# Mutating an antibody Fv against the DUF427 domain-containing protein of Algihabitans albus

Target sequence: MAETKQKPRIDVVDLSETLEVLFNGEIITRSSRAKVLFEGSLPARYYVPASDVRLELLRPTATKTHCPWKGEANYFSIEVGGKVAEDAVWSYRNPIPEMTKIAGLLSFYPERVDKLHLV

Starting Fv, with each chain numbered sequentially: VH: QVQLQQSGPGLVKPSQTLSLTCGISGDSISSRKAQWNWLRQSPSRGLEWLGRTFNIKGWGNDYAVSMKSRITINPDTSRNQFSLQLNSVTPEDTAVYYCARRPLLLWIPDDPGGAVWGRGTLVTVSS VL: QSVLTQPPSASGTPGQRVTISCSGSSSNFGADDVNWYQQVPGKPPKLLIYYAGRRQSGVSDRFSGSKSGTSASLAISGLQSEDEADYYCEADDRDTNSDVFGGGTKLTVL

Co-folded model of the target and the binder:
């Protein structure tokens, strides 16, 4: 099973590009203040300040997940014009101490939105 | 177009070091958009990821748990290439070895170099 | 052994639809980052599907992918003789910080 666990190297760096996320014809975020998190071999994840996100389009859900290296994540769906991207957004409100750099930032699943790209 | 050119000997004696290099054209090895991987394939073990090198906050490596006592992957920025060294080989290390470029930032449809593999190098470990 | 489980073989006739399964675990399938590769004999693997269901540029829309829980599936519709190949699933395993592959499925077109 877990023959040997191997803690991933995690790097969080400032993204120089602008991150844009689109869903059902709306720009959910267009942020020049994104951080990118690299976690071992996992896909890179982009985190943006909540103030750069159209929060009125987000709906908190009861979904929670736990990462031993980051803490507990809370989830949001995106709702635009009657369409819903379920649990497409997450945030670590109170991450473990090593991950305070991403506390309260929002991140998006690329496959659950219409477009996630760097501009 | 990103292309990868592998080189290195196809025959290595047991207990010696397997050494391969992978040259990169059409991209920079220092790009933060890409990671540079070694993999191998054999009938008995299938496809195995061996490790990677990448440049985020300086150069770093990730290695497969089973390999990390014997493996080294090094970038060579002046030659735009990266190497694999696998120490103390046995006949079980006989495989086709691949180098591969994979995205580091995003898997996107418009990245022409997003998933590029070398042609492979058969390395036989035998007396 | 393979961390991801695939059937060792699959078959179909031209024009039909074939599905190849891949079973993982919560340590590797939690983030919808399953990839699918096609490998023709004598050639390196070629990426077909990334992020579980997105097609790589230049890949026919006859190929599609999906994921539910710890199971992923590659579907090939309108089966053609050139689809005869080995197919591999791949994911990142967060417990071992490694890429992991399925054992591969040999698809035969009858």
């Amino acid at each position: 099973m877990a023959e040997t666990k191997q803690k991933p190297r995690i790097d969080v760096v400032d993204l120089s590009e602008t991150l844009e996320v689109l869903f059902n014809g709306e720009i959910i975020t267009r942020s020049s203040r994104a951080k990118v998190l690299f976690e071992g071999s996992l896909p890179a994840r982009y985190y943006v300040p909540a103030s750069d996100v159209r929060l009125e389009l987000l709906r908190p859900t009861a979904t929670k997940t736990h990462c031993p290296w980051k803490g507990e994540a809370n989830y949001f769906s995106i709702e635009v014009g009657g369409k819903v991207a379920e649990d497409a957004v997450w945030s670590y409100r109170n991450p473990i101490p090593e991950m305070t750099k991403i506390a309260g930032l929002l991140s998006f699943y690329p496959e659950r939105v219409d477009k996630l790209h760097l501009v | 177009q990103v292309q990868l050119q592998q080189s290195g000997p196809g025959l290595v004696k047991p207990s010696q070091t397997l050494s391969l290099t992978c040259g990169i054209s059409g991209d920079s090895i220092s790009s933060r958009k890409a990671q540079w991987n070694w993999l191998r394939q054999s009938p008995s073990r299938g496809l195995e990821w061996l490790g990677r090198t990448f440049n985020i906050k300086g150069w770093g490596n990730d290695y497969a748990v089973s390999m990390k006592s014997r493996i080294t992957i090094n970038p060579d920025t002046s030659r735009n290439q990266f190497s694999l060294q696998l120490n103390s080989v046995t006949p079980e290390d006989t495989a086709v070895y691949y180098c591969a470029r994979r995205p580091l930032l995003l898997w996107i449809p418009d990245d022409p170099g997003g998933a590029v593999w070398g042609r492979g190098t058969l390395v036989t470990v035998s007396s | 052994q393979s961390v991801l489980t695939q059937p060792p073989s699959a078959s179909g006739t031209p024009g039909q639809r074939v599905t190849i399964s891949c079973s993982g675990s919560s340590s590797n399938f939690g983030a919808d980052d399953v990839n699918w590769y096609q490998q023709v004999p004598g050639k390196p693997p070629k990426l077909l599907i990334y992020y579980a269901g997105r097609r790589q540029s230049g890949v026919s829309d006859r190929f599609s992918g999906s994921k539910s829980g710890t199971s992923a599936s590659l579907a090939i519709s309108g089966l053609q003789s050139e689809d005869e190949a080995d197919y591999y699933c791949e994911a990142d395993d967060r417990d071992t910080n490694s890429d992991v592959f399925g054992g591969g499925t040999k698809l035969t077109v009858l």

All structures and binding effects described here are computed predictions that only experiments could confirm.

## Round 1: heavy K57W + light T96H

With heavy K57W + light T96H, predicted binding was much weaker, and the starting design remained the current lead. Heavy K57, in CDR-H2, had hydrogen-bonded to the backbone of target V12 and rested against V13, while the backbone of light T96, in CDR-L3, had bonded to target Q6. The mutant could not be placed reliably, and neither mutation could be blamed alone.

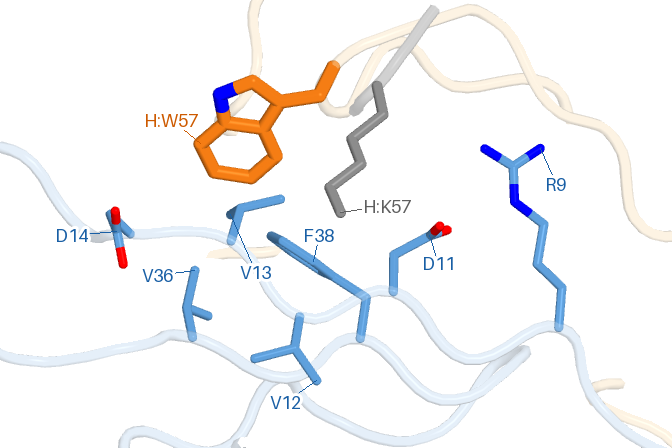
Heavy K57W laid onto the earlier pose near target V12 and V13, with the old side chain gray, the new one orange and target residues blue. Throughout, dashed lines are the polar contacts of just the one model drawn; the description keeps to bonds found in a majority of the models.

## Round 2: heavy L105A

Heavy L105A weakened predicted binding and was dropped. This CDR-H3 leucine had packed against target F38 and made a backbone hydrogen bond to Y46, whereas alanine only grazed target A44 and Y46. A methyl group was probably too short to cover these aromatic strand residues.

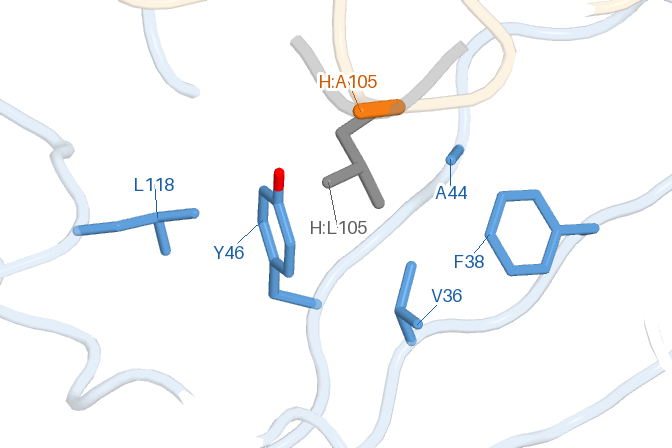
Heavy L105A beside target F38, A44 and Y46.

## Round 3: heavy K57Y

Predicted binding fell sharply with heavy K57Y, which was rejected. No dependable pose emerged to show what replaced the lysine's contacts with target V12 and V13. Together with round 1, this suggested that the strand edge suits a slender, flexible side chain better than a ring.

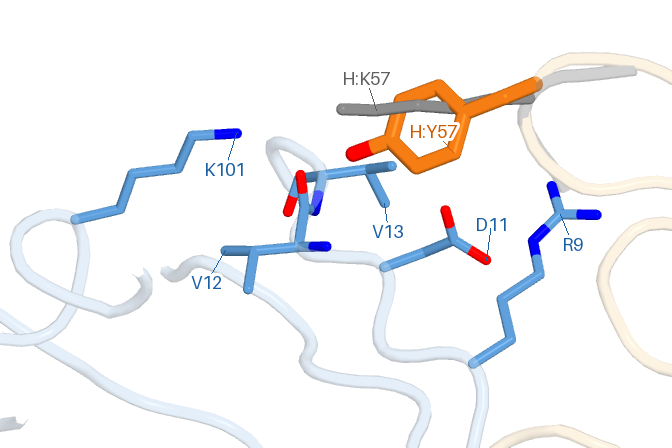
Heavy K57Y laid onto the earlier pose near target D11, V12 and V13.

## Round 4: heavy R52Y

Heavy R52Y also gave much weaker predicted binding and was discarded. The CDR-H2 arginine had lain against target G40 and hydrogen-bonded to its backbone; the tyrosine variant's placement was uncertain. Arginine's reach and hydrogen-bond donors may be hard to replace at this loop.

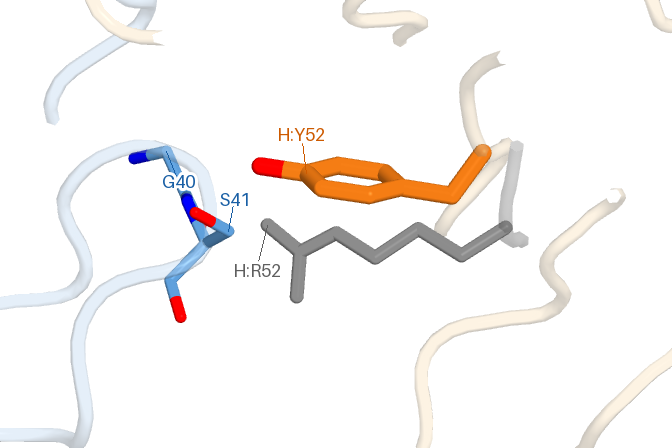
Heavy R52Y beside target G40 and S41.

## Round 5: heavy R52Q + heavy G60D

The pair heavy R52Q + heavy G60D was predicted to bind far more weakly and was not kept. Glutamine is shorter than the arginine that reached target G40, and aspartate added a charge where CDR-H2 glycine had just brushed target R9. With no trustworthy pose and both sites changed, the cause stayed unresolved.

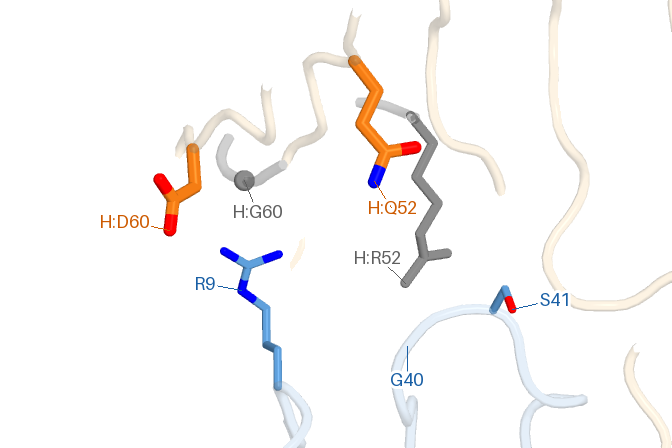
Heavy R52Q + heavy G60D near target R9, G40 and S41.

## Round 6: heavy G58N + heavy L105R

A large loss of predicted binding followed heavy G58N + heavy L105R, leaving the current lead unchanged. Heavy G58, in CDR-H2, had only skimmed target R9, while heavy L105 had covered target F38. The mutant's position was unreliable; either a charge on the hydrophobic patch or the loss of glycine's flexibility could have been responsible.

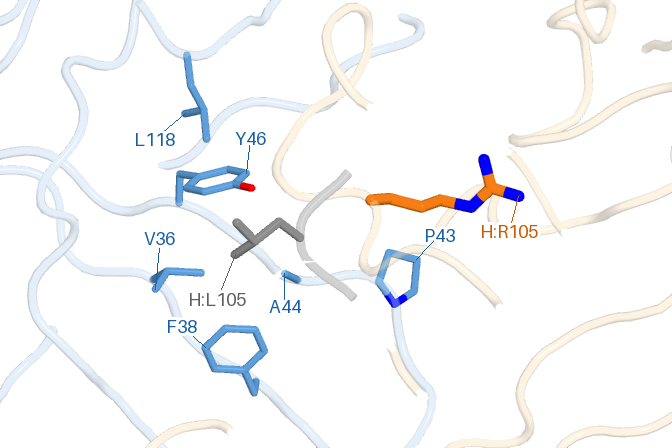
Heavy L105R laid onto the earlier pose near target F38 and Y46.

## Round 7: heavy L105F + light D99T

Heavy L105F + light D99T made predicted binding much weaker and was set aside. Light D99, in CDR-L3, had made marginal contact with target S41. Phenylalanine kept heavy position 105 hydrophobic but may have been too rigid beside target F38, although the paired mutations and ill-defined pose left this untested.

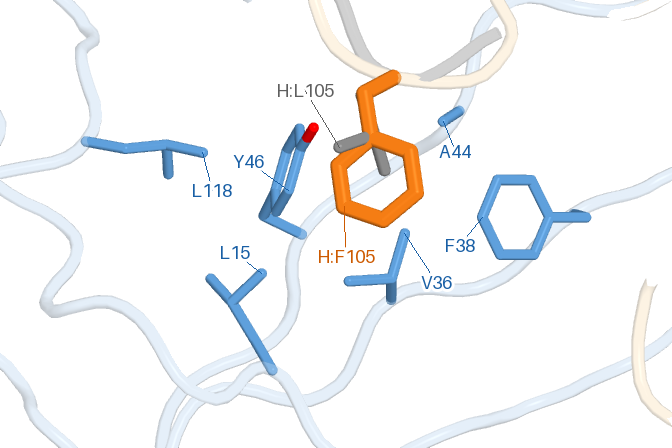
Heavy L105F near target F38, A44 and Y46.

## Round 8: light D32N

Light D32N strengthened predicted binding and became the current lead. The CDR-L1 aspartate had formed a salt bridge with target R112 but also pressed against the like-charged E111. Neutral asparagine packed against target L42 instead. Elsewhere, heavy Q35 and R52 gained contact with target S41, and heavy K57 with target D11. The benefit may have come from this wider resettling as much as from relieving repulsion.

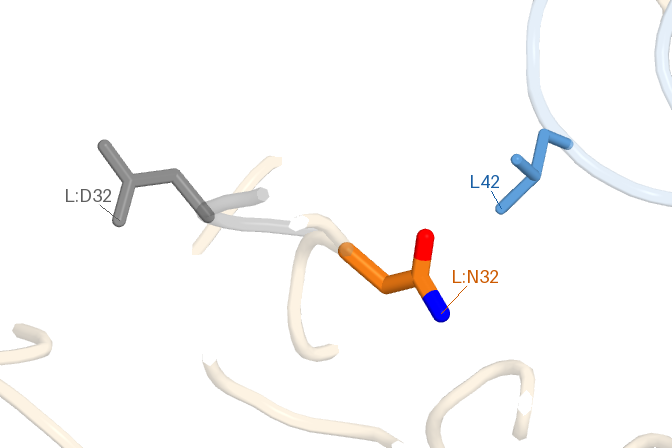
Light D32N beside target L42, with the old binder laid onto the new pose.

## Round 9: light A31K + light D95N

Predicted binding was weaker with light A31K + light D95N, and neither was retained. In CDR-L1, alanine had barely reached target R45, and lysine found a hydrogen bond to target Y92. In CDR-L3, asparagine preserved the aspartate's packing on target K5 and its backbone bond with Q6. These contacts did not explain the loss, though added positive charge near target K5 and R45 might have been unfavorable.

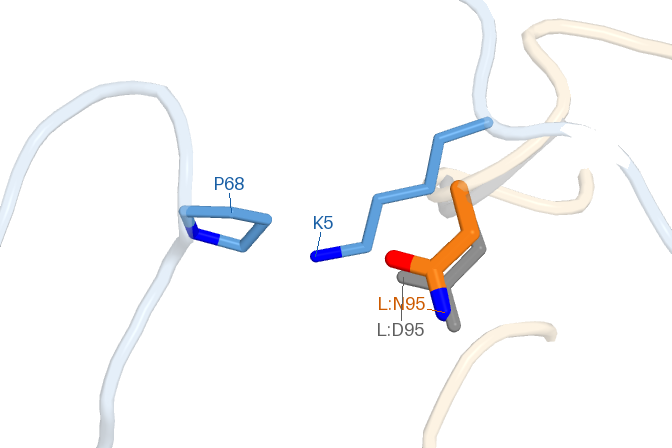
Light D95N near target K5 and P68.

## Round 10: light D92F

Light D92F gave stronger predicted binding and joined light D32N in the current lead. The CDR-L3 aspartate had hydrogen-bonded to target S41 and touched S41 and L42. Phenylalanine gave up that bond and lay against target G40 and L42, while light Y51 gained packing on target R45 and light A52 on target E111. Covering this loop with a nonpolar ring probably paid better than burying a carboxylate against it.

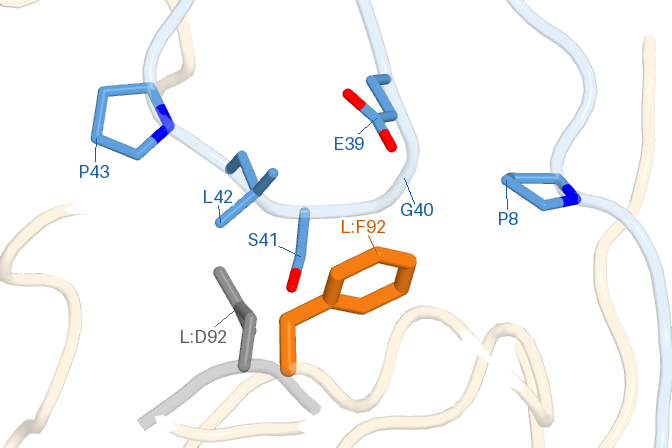
Light D92F beside target G40, S41 and L42.

## Round 11: heavy G60L

With heavy G60L, predicted binding became far weaker, so glycine stayed. Leucine turned a glancing contact with target R9 into packing, but the pose shifted. Heavy N61 and D62 gained a backbone hydrogen bond and a salt bridge to target R9, respectively, and heavy I56 reached target V13. Meanwhile heavy F54 left target R9, and heavy I56 and K57 left target D11. The added bulk seemingly displaced CDR-H2 from a better arrangement.

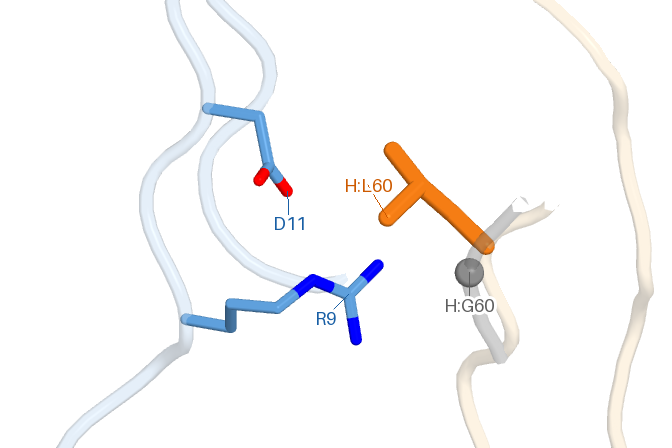
Heavy G60L near target R9 and D11, with the old binder laid onto the new pose.

## Round 12: light F92Q + light R94G

Light F92Q + light R94G greatly weakened predicted binding and was rejected. Glutamine touched target S41 and L42 in place of the ring's G40 and L42. In CDR-L3, light R94 had formed a salt bridge with target E39, packed against C67 and W69 and bonded to W69 through its backbone, despite the nearby positive K70. Glycine held no lasting contact. Light D33 gained target P43, but the light Y51 and A52 contacts from round 10 vanished. Both mutations plausibly contributed.

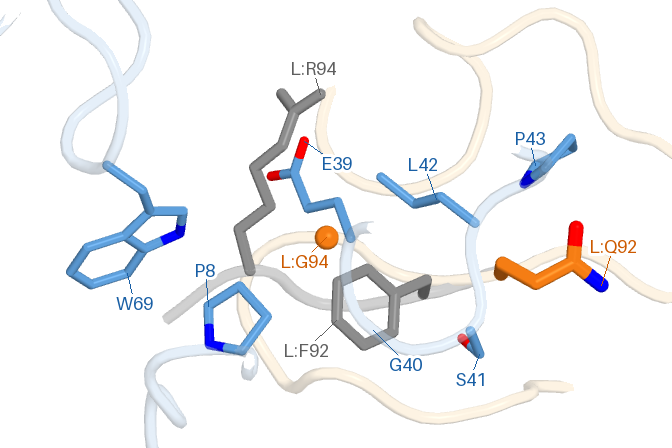
Light F92Q + light R94G near target E39, G40, L42 and W69.

## Round 13: heavy R32E + heavy G60L

Much weaker binding was predicted for heavy R32E + heavy G60L, which was not adopted. The CDR-H1 arginine had lightly touched target V13, D14 and F38; glutamate made no persistent contact. Leucine packed against target R9 and D11, and the pose moved again, losing the same heavy F54, I56 and K57 contacts as in round 11. New ones, including a bond from heavy K57 to the target D14 backbone, did not compensate. Heavy G60L alone had been harmful, so the glutamate's share was unclear.

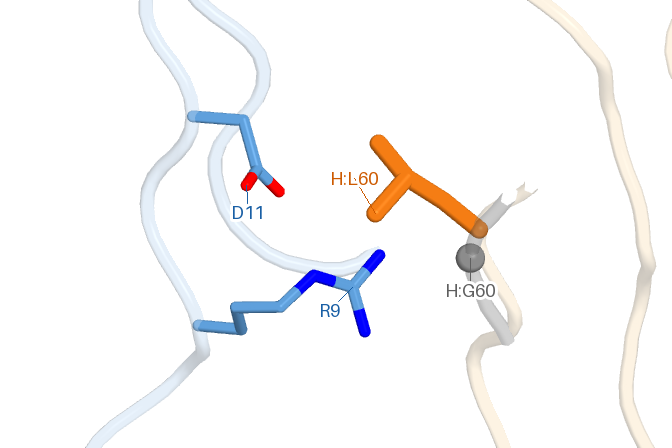
Heavy G60L beside target R9 and D11, with the old binder laid onto the new pose.

## Round 14: heavy L105M + light N32D

Heavy L105M + light N32D made predicted binding stronger and became the current lead. Methionine packed against target F38 and Y46, as leucine had. Light N32 had by then lost steady contact, and the restored aspartate again sat near the like-charged target E111. Heavy R32 gained packing on target F38 and light R94 on target E39, while light A52 lost target E111. A flexible methionine may have fitted the aromatic patch better, but it was never tested alone. The reversal also argued against a fixed preference for a neutral residue at light position 32.

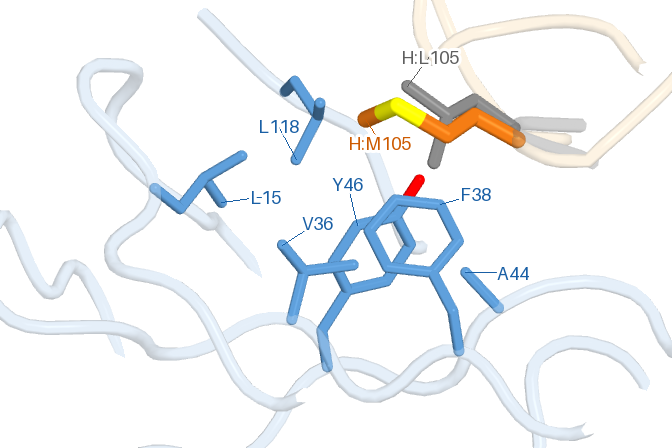
Heavy L105M beside target F38 and Y46.

## Round 15: heavy W107F

Predicted binding was essentially unchanged by heavy W107F, and tryptophan was retained. Both CDR-H3 rings packed against target P110 and L116. The phenylalanine variant added a backbone hydrogen bond with target L118, but heavy R32 lost target F38 and light Y51 lost target R45. Gains and losses apparently balanced.

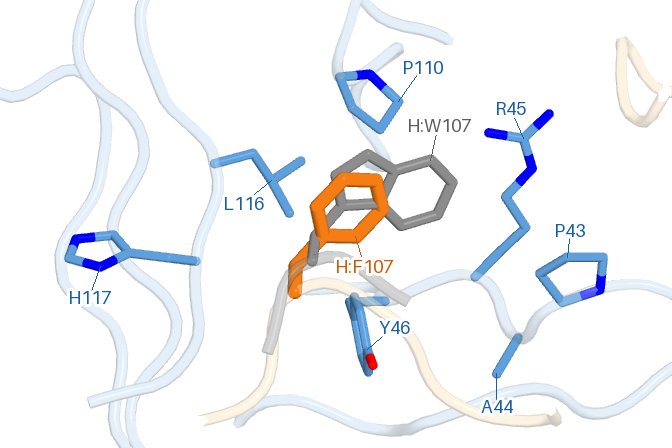
Heavy W107F near target P110 and L116.

## The final design

The best design came from round 14 and was predicted to bind far more strongly than the start, with a confidently modelled interface. Because light position 32 had reverted, it differed only by heavy L105M + light D92F.

Final sequence: VH: QVQLQQSGPGLVKPSQTLSLTCGISGDSISSRKAQWNWLRQSPSRGLEWLGRTFNIKGWGNDYAVSMKSRITINPDTSRNQFSLQLNSVTPEDTAVYYCARRPLMLWIPDDPGGAVWGRGTLVTVSS VL: QSVLTQPPSASGTPGQRVTISCSGSSSNFGADDVNWYQQVPGKPPKLLIYYAGRRQSGVSDRFSGSKSGTSASLAISGLQSEDEADYYCEAFDRDTNSDVFGGGTKLTVL

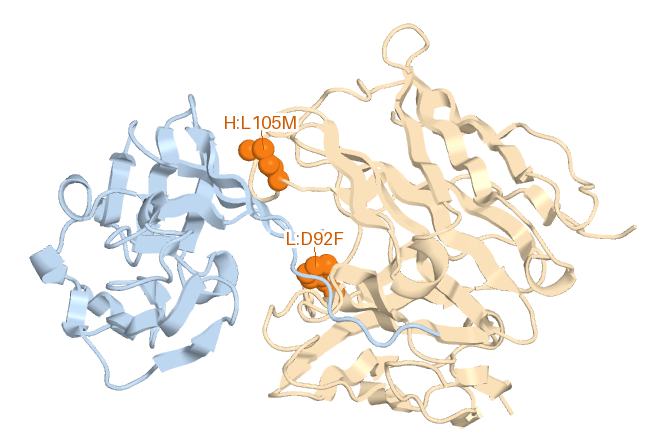
The final complex, with the target pale blue, the binder pale orange and the side chains that differ from the start as orange spheres.

## What the predictions favor at this target

The predictions favored nonpolar cover at two sites: an aromatic ring at light 92 against the target loop from G40 to L42, and a flexible hydrophobic side chain, methionine or leucine, at heavy 105 against target F38 and Y46. At heavy 107, either tryptophan or phenylalanine served target P110 and L116.

Around these, the models favored keeping long basic side chains: heavy R52 at the target G40 backbone, heavy K57 along target D11 and V13, and probably light R94 at target E39 and W69. Light D95, T96 and N97 held target Q6 through their backbones, while the best charge at light 32 appeared to depend on context.

The changes to avoid, on these predictions, were aromatic rings at heavy 52 or 57, bulk in place of heavy G60, and shortening heavy 105. Arginine and phenylalanine at heavy 105 also looked unpromising, though each was tested only with another mutation.